A protein surface that mixes charged and nonpolar side chains sets a binder two tasks at once: it must cover the hydrocarbon, and it must compensate the charges that it screens from water. The site considered here, a largely helical face of a YCII-related domain-containing protein from Tremellomycetes, posed this problem to a nanobody. All structures and binding outcomes described were computed predictions, and none came from an experiment.

The target sequence was: MPRFMVYAPDYPNVLEARMKVRPRHVERAKPDLAGGVNVYGGAFLPKAGSKAREAKLPEGAVNYAGSFMVYIFPTVDDVWARLKSDVFWTEGIWDKERVIVEELID

The starting nanobody was: QVQLVESGGGLVQPGGRLRLSCAASGFTFSKADMQWYRQSPGTERELVAAIMAQGGYTDYGDSVKGRFTISRDNAKTTVYLEMNSLKPEDTATYYCSAWLNFKDYWGRGTQVTVSS

This is the structural model for those sequences.
Amino acid sequence: MPRFMVYAPDYPNVLEARMKVRPRHVERAKPDLAGGVNVYGGAFLPKAGSKAREAKLPEGAVNYAGSFMVYIFPTVDDVWARLKSDVFWTEGIWDKERVIVEELID
Amino acid sequence: QVQLVESGGGLVQPGGRLRLSCAASGFTFSKADMQWYRQSPGTERELVAAIMAQGGYTDYGDSVKGRFTISRDNAKTTVYLEMNSLKPEDTATYYCSAWLNFKDYWGRGTQVTVSS
């Protein structure tokens, strides 16, 4: 079954909104991980040296720039269906115009 | 070795209150999202409350909103669930959970029984 990488950068200035809805995002991801559909996932940092990377945040806070996932689905259309159902898509966290899905070599 | 140990469960009358605690060790607590789940016999486990590592953002199951409060103390590596206005429907085993690096970790649970 094919593996797909997903690069889902956030819109600018959405960190607070991302954190507010993140509990629902995480709850949705858990069955995917348990079922082996999601084999990797996490947030990624702003580019090193960028203004966003160097920004001072409250203690313990991290400035995220988006999400990266590896999914196992039969088709790329299944991947897009999963993404469009995610709270990060529906609540305007992921920049819908910059999301990239690519099939990985086995 | 991740350890999550729940305490504070027991028998309480309807309208009563309880405070659950979950002592955590074996991981960087300040980086973990923490949750309480519950399960009654014959039902699916459900999310009761979550508190994020970053920003202290919380979420609650619809049936407990306004009655339960989740909090965390990073210095004591402990997460709490304050339960007020308890109802018989709240009777369940309550589980502490940690989410870190895309992995779930679970405690053994503590029983809460709400009965007249």
């Amino acid at each position: 079954m094919p593996r797909f990488m997903v690069y889902a950068p956030d819109y600018p200035n959405v960190l607070e909104a991302r954190m507010k809805v993140r509990p629902r995002h995480v709850e949705r991801a858990k069955p995917d991980l348990a079922g082996g559909v999601n084999v990797y996932g996490g947030a990624f940092l702003p580019k090193a040296g960028s203004k966003a990377r160097e920004a001072k945040l409250p203690e313990g806070a991290v400035n995220y720039a988006g999400s990266f996932m590896v999914y196992i689905f039969p088709t790329v259309d299944d991947v897009w269906a999963r993404l469009k159902s995610d709270v990060f898509w529906t609540e305007g966290i992921w920049d819908k115009e910059r999301v990239i899905v690519e099939e990985l070599i086995d | 070795q991740v350890q999550l140990v729940e305490s504070g469960g027991g028998l309480v009358q309807p309208g009563g209150r309880l405070r659950l605690s979950c002592a955590a060790s074996g991981f960087t607590f300040s980086k973990a999202d923490m949750q309480w789940y519950r399960q009654s016999p014959g039902t699916e486990r459900e999310l009761v409350a979550a508190i994020m590592a970053q920003g202290g953002y919380t979420d609650y199951g619809d049936s407990v909103k306004g009655r339960f409060t989740i909090s965390r103390d990073n210095a004591k590596t402990t997460v709490y669930l304050e339960m007020n206005s308890l109802k018989p429907e709240d009777t369940a085993t309550y589980y502490c959970s940690a989410w870190l690096n895309f992995k779930d970790y679970w405690g053994r649970g503590t029983q809460v029984t709400v009965s007249s």

Residues were numbered sequentially along each chain, without an antibody scheme. In the starting model, the nanobody's CDR loops and part of its framework lay against the target's helical stretch from M19 to L33, with CDR2 reaching a loop around V62 and CDR3 a strand at G41. Each round applied substitutions to the reference, the best design up to that point, and was judged against it.

In round 1, the CDR2 substitution D59->M gave a predicted gain and entered the reference. Aspartate had rested against target P23 alone, whereas methionine also reached R24 and E27. The longer, uncharged chain may have covered more of the helix while removing a negative charge near E27.

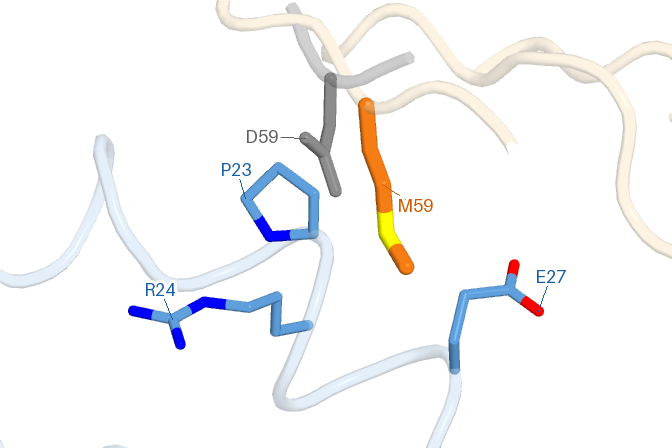
Binder D59->M is shown with target P23, R24 and E27, the old side chain in gray, the new in orange and the target's residues in blue. Dashes in these pictures mark polar contacts in a single prediction; the text follows the consensus of the predictions, so the two can differ.

Round 2 tested Q54->D in CDR2, which was inferior by the score. Glutamine had lain against target M19, A61 and V62 and hydrogen-bonded to the V62 backbone. Aspartate kept M19 and formed a salt bridge with R22 and a hydrogen bond to Y64, but in this background these apparently did not repay the loop contacts surrendered.

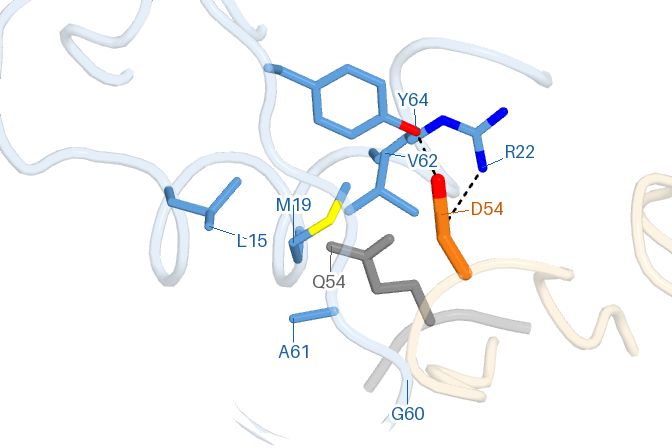
Binder Q54->D is shown among target M19, R22, A61, V62 and Y64.

D33->N in CDR1, in round 3, produced a large predicted loss. The aspartate had formed a salt bridge with target R22, and the variant could not be placed reliably on the target. Because asparagine is similar in size but neutral, the charge was probably what mattered.

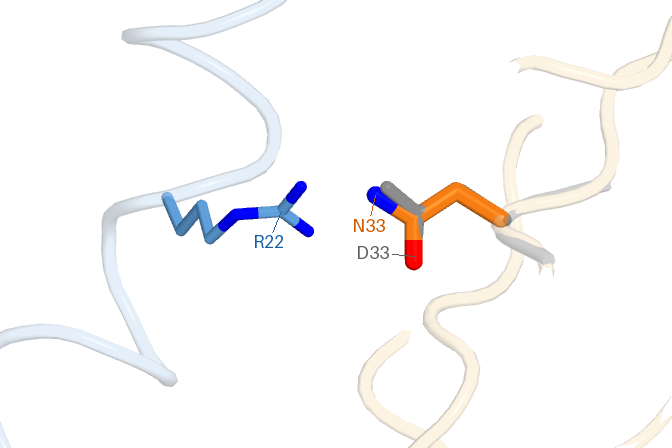
Binder D33->N is overlaid on the reference pose beside target R22.

Round 4 combined Q54->E/M59->D/L100->V and was predicted to be deleterious. Binder E54 touched target V62 and hydrogen-bonded to Y64, but gave up M19, A61 and the backbone bond, while D59 retreated to P23. Position 100 in CDR3 had no persistent contact before or after. The loss could not be assigned to one substitution.

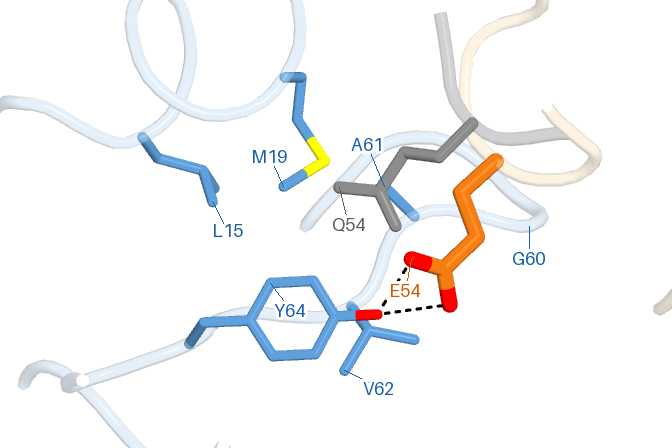
Binder Q54->E appears with target M19, A61, V62 and Y64.

In round 5, Q54->M/F102->Y/D104->Q was far inferior by the score. No dependable binding geometry emerged. In the reference, binder Q54 had bonded to the target's V62 backbone, while in CDR3 F102 had covered target G41 and G42, and D104 had paired with K30. Removing either polar interaction could have contributed.

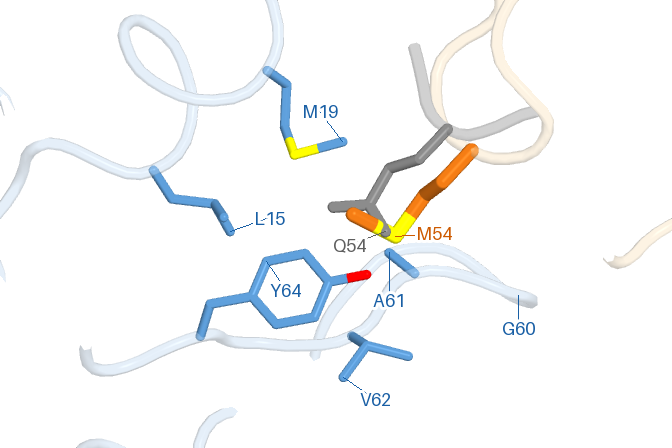
Binder Q54->M appears near target M19, A61, V62 and Y64.

Round 6 introduced F102->N, which was predicted to be beneficial and joined M59 in the reference. Where the phenyl ring had lain over target G41 and G42, asparagine touched L33 and hydrogen-bonded to the G41 backbone. Glycine leaves its main chain accessible, which plausibly suited a small amide.

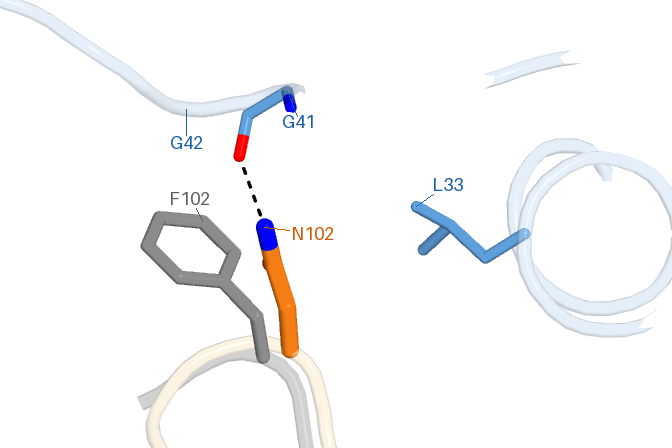
Binder F102->N is drawn with target L33, G41 and G42.

Q54->S/Y57->F/D104->E brought a large predicted loss in round 7. The nanobody's placement became uncertain, leaving only the old contacts to interpret. The substitutions shortened the side chain bonded to target V62, removed the hydroxyl from a CDR2 ring lying on M19 and K20, and lengthened the partner of K30; their effects were not separable.

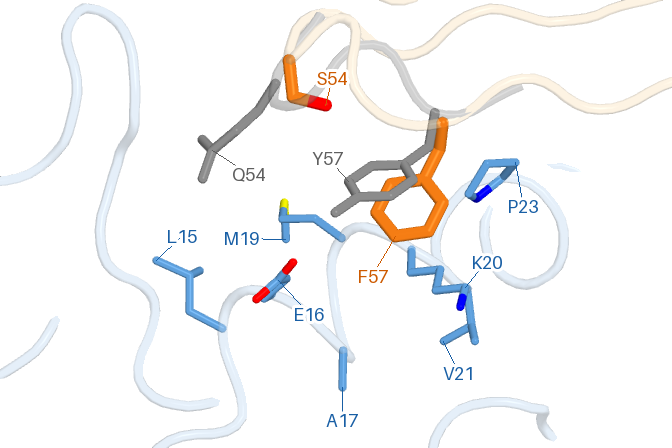
Binder Y57->F and Q54->S are overlaid on the reference pose near target E16, M19, K20 and P23.

In round 8, D33->S was predicted to be strongly deleterious. Serine could not reproduce the salt bridge to target R22, and no trustworthy complex was obtained. Together with the asparagine result, this suggested that a neutral hydrogen-bonding group was insufficient here.

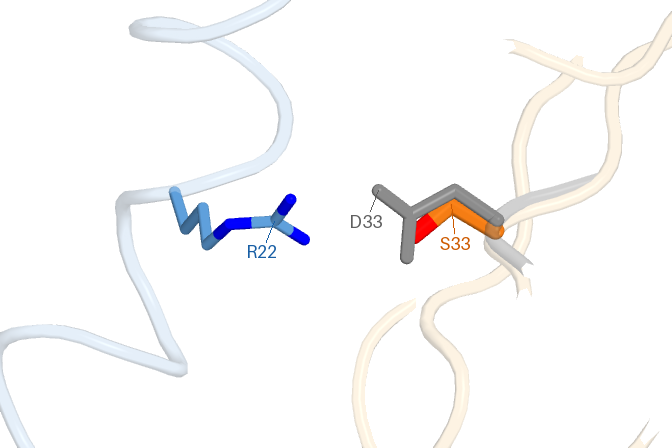
Binder D33->S is superimposed on the reference pose next to target R22.

Round 9, D33->E/Y57->I/N102->Q, was markedly inferior by the score. The model did not settle on a binding mode. Both the partner of target R22 and that of the G41 backbone had grown by a methylene, and the ring over M19 and K20 was gone. Preserving the charge at binder position 33 was therefore not enough in this combination.

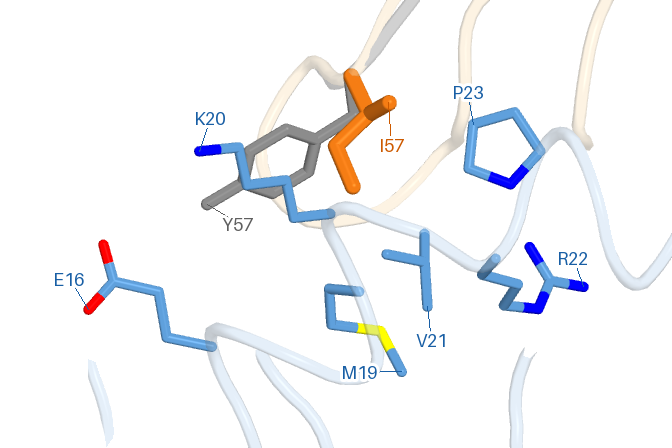
Binder Y57->I is laid onto the reference pose near target E16, M19, K20 and P23.

With D104->V, round 10 returned a large predicted loss. Aspartate had both lain against target K30 and formed a salt bridge with it, and the valine variant had no reliable placement. As a lone substitution, it pointed to the importance of the aspartate, probably through that charge pair.

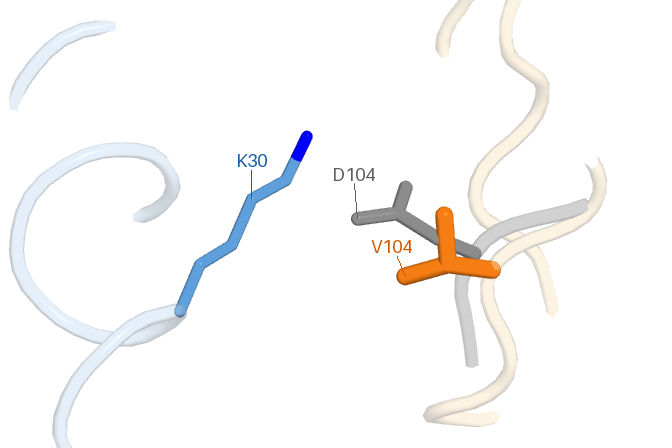
Binder D104->V is overlaid on the reference pose beside target K30.

The CDR2 substitution T58->K, in round 11, was inferior by the score. Threonine had only grazed target P23, and lysine found no lasting partner. The contacts did not explain the result.

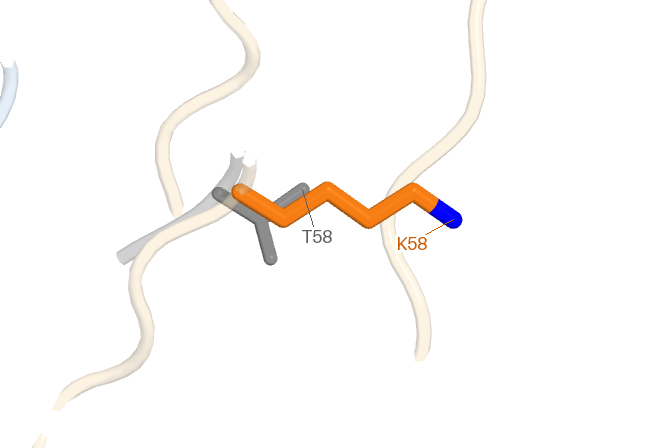
Binder T58->K is shown with no target residue near enough to be drawn.

Round 12 applied M52->I/Y57->M/D104->E and was predicted to be severely deleterious. In the reference, binder M52 in CDR2 had covered target R22 and P23, Y57 had covered M19 and K20, and D104 had paired with K30; the variant's contacts could not be established. E104 had again accompanied a large loss, hinting that the acid's reach mattered, although it had not been isolated.

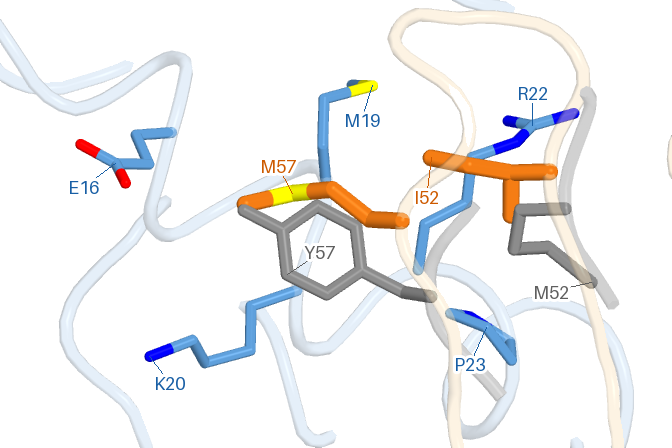
Binder Y57->M and M52->I appear with target M19, K20, R22 and P23.

M52->L alone, in round 13, caused a large predicted loss. Leucine kept target P23 but exchanged R22 for M19. Elsewhere, binder Q35 lost its hydrogen bond to target K30 and binder Y57 its contact with K20, although binder Y37 gained packing against E27. The branched side chain may have fitted less well than flexible methionine and shifted the wider interface.

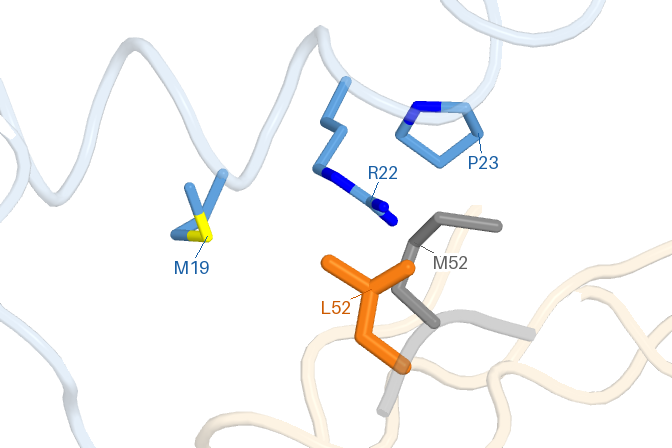
Binder M52->L is drawn against target M19, R22 and P23.

In round 14, Y57->F was predicted to be deleterious. Phenylalanine retained target M19 and K20 and added E16, so lost packing did not account for the outcome. The tyrosine hydroxyl may have suited these charged surroundings, although no hydrogen bond to the target was identified for it.

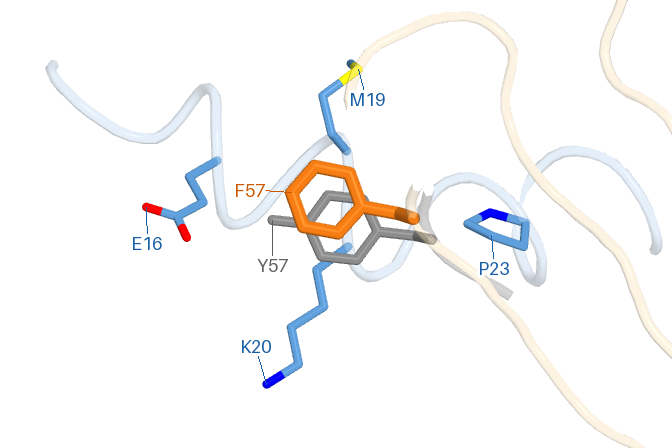
Binder Y57->F is shown with target E16, M19, K20 and P23.

Round 15 combined A53->S/Q54->D/M59->D, gave a large predicted gain and became the reference. Binder D54 gave up glutamine's A61 contact and V62 backbone bond, but nestled among target M19, R22, V62 and Y64, forming a salt bridge with R22 and a hydrogen bond to Y64. S53 brushed target R22 and G60, where alanine had made no stable contact, and D59 touched only P23, relinquishing R24 and E27. Binder M52 additionally reached target V26, and binder Y37 settled against E27.

Q54->D alone had been unfavorable in round 2, and M59->D reversed the gain of round 1, so context evidently mattered. S53 may have helped seat CDR2 so that the aspartate could pack as well as pair. However, N102 had also arrived since round 2, and no single substitution could be credited.

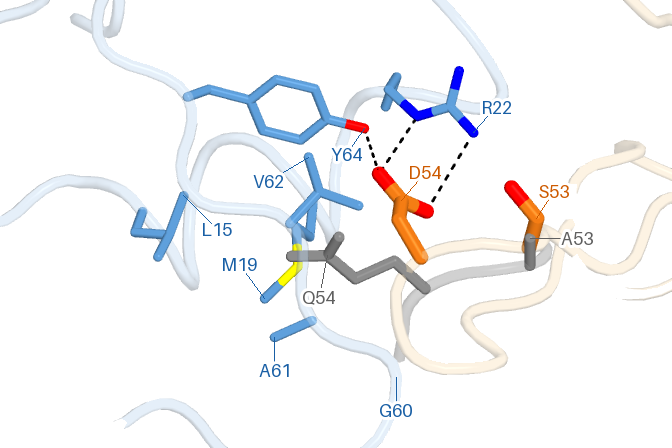
Binder Q54->D and A53->S are shown among target M19, R22, G60, V62 and Y64.

D54->T, in round 16, was far inferior by the score. Threonine touched only target G60, losing the R22 salt bridge, the Y64 hydrogen bond and the surrounding packing, while binder M52 withdrew from V26. This supported a central role for the aspartate in the new background.

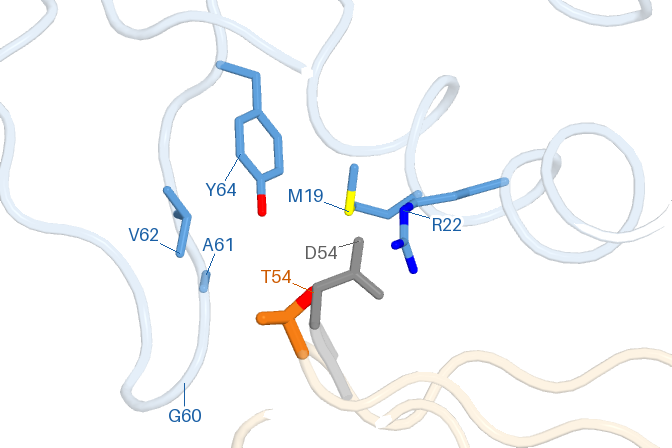
Binder D54->T appears with target M19, R22, G60, V62 and Y64.

In round 17, G55->T/Y57->H/N102->L yielded a predicted loss. T55 in CDR2 kept glycine's main-chain hydrogen bond with target G60 and added packing against M19, G60 and A61, while H57 still covered M19 and K20. L102 lay on target Y40 and G41, without the L33 contact or the G41 hydrogen bond. Losing that bond was one possible cause among the combined changes.

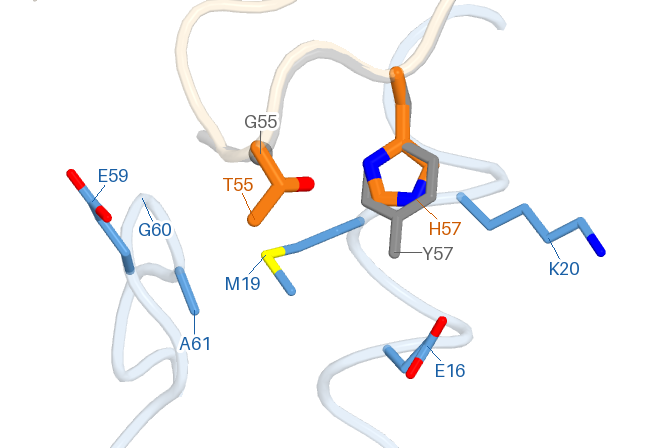
Binder Y57->H and G55->T are drawn with target M19, K20, G60 and A61.

Round 18 tested M52->L/D54->S/W99->F, which was predicted to be strongly deleterious. No credible arrangement of the complex was found. The variant repeated an unfavorable leucine, removed a carboxylate paired with target R22, and shrank the CDR3 ring that had spanned V26, K30 and L33. The separate cost of W99->F remained unknown.

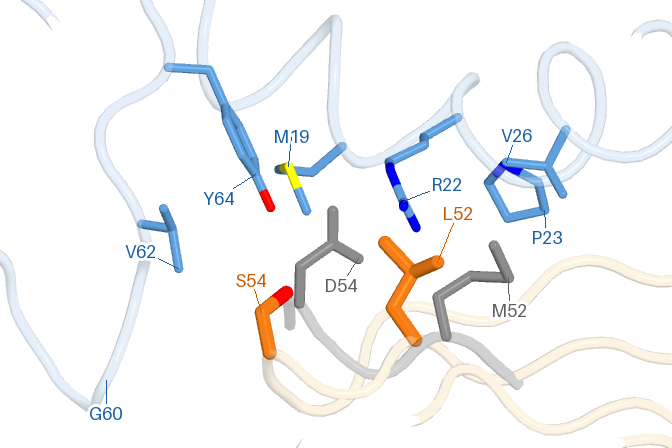
Binder D54->S and M52->L appear with target M19, R22, P23, V26 and Y64.

The best design was that of round 15, which had a confidently modelled interface and was far superior to the start by the score. It carried A53->S/Q54->D/F102->N, position 59 having returned to aspartate.

Its sequence was: QVQLVESGGGLVQPGGRLRLSCAASGFTFSKADMQWYRQSPGTERELVAAIMSDGGYTDYGDSVKGRFTISRDNAKTTVYLEMNSLKPEDTATYYCSAWLNNKDYWGRGTQVTVSS

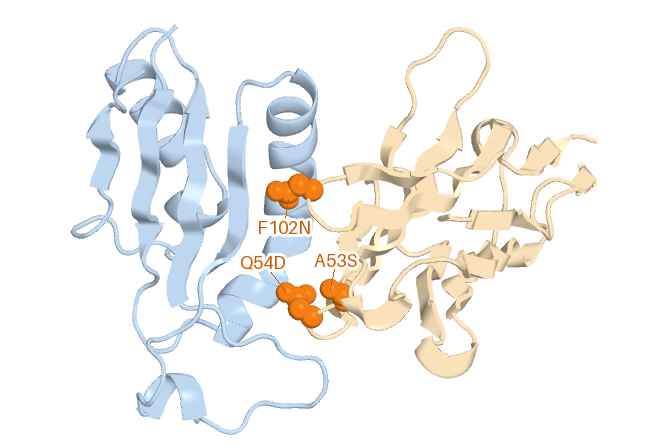
The whole final complex is shown with the target in pale blue, the binder in pale orange and the side chains that differ from the start as orange spheres.

Taken together, the predictions favored a binder that met the target's R22 and K30 with short acidic side chains. Binder D33 and D104 supplied these salt bridges throughout, and D54 added a further link to R22 that was favorable in the company of S53, D59 and N102. Around these charges, the models preferred flexible methionine at position 52 against target R22, P23 and V26, tyrosine at 57 over M19 and K20, and asparagine at 102 facing the G41 backbone. Binder Q35, Y37, L47, G55 and W99 completed the interface, although none was varied alone, and position 59 accommodated methionine or aspartate depending on context.

The predictions argued most clearly against neutral replacements for the aspartates at 33, 54 and 104 of this design, and against leucine at 52, with smaller penalties for phenylalanine at 57 and lysine at 58. Glutamate at the three acidic positions appeared only in unfavorable combinations and was therefore suspect. At this site, even conservative substitutions could be costly to predicted binding, which suggested that shape had to be matched along with charge.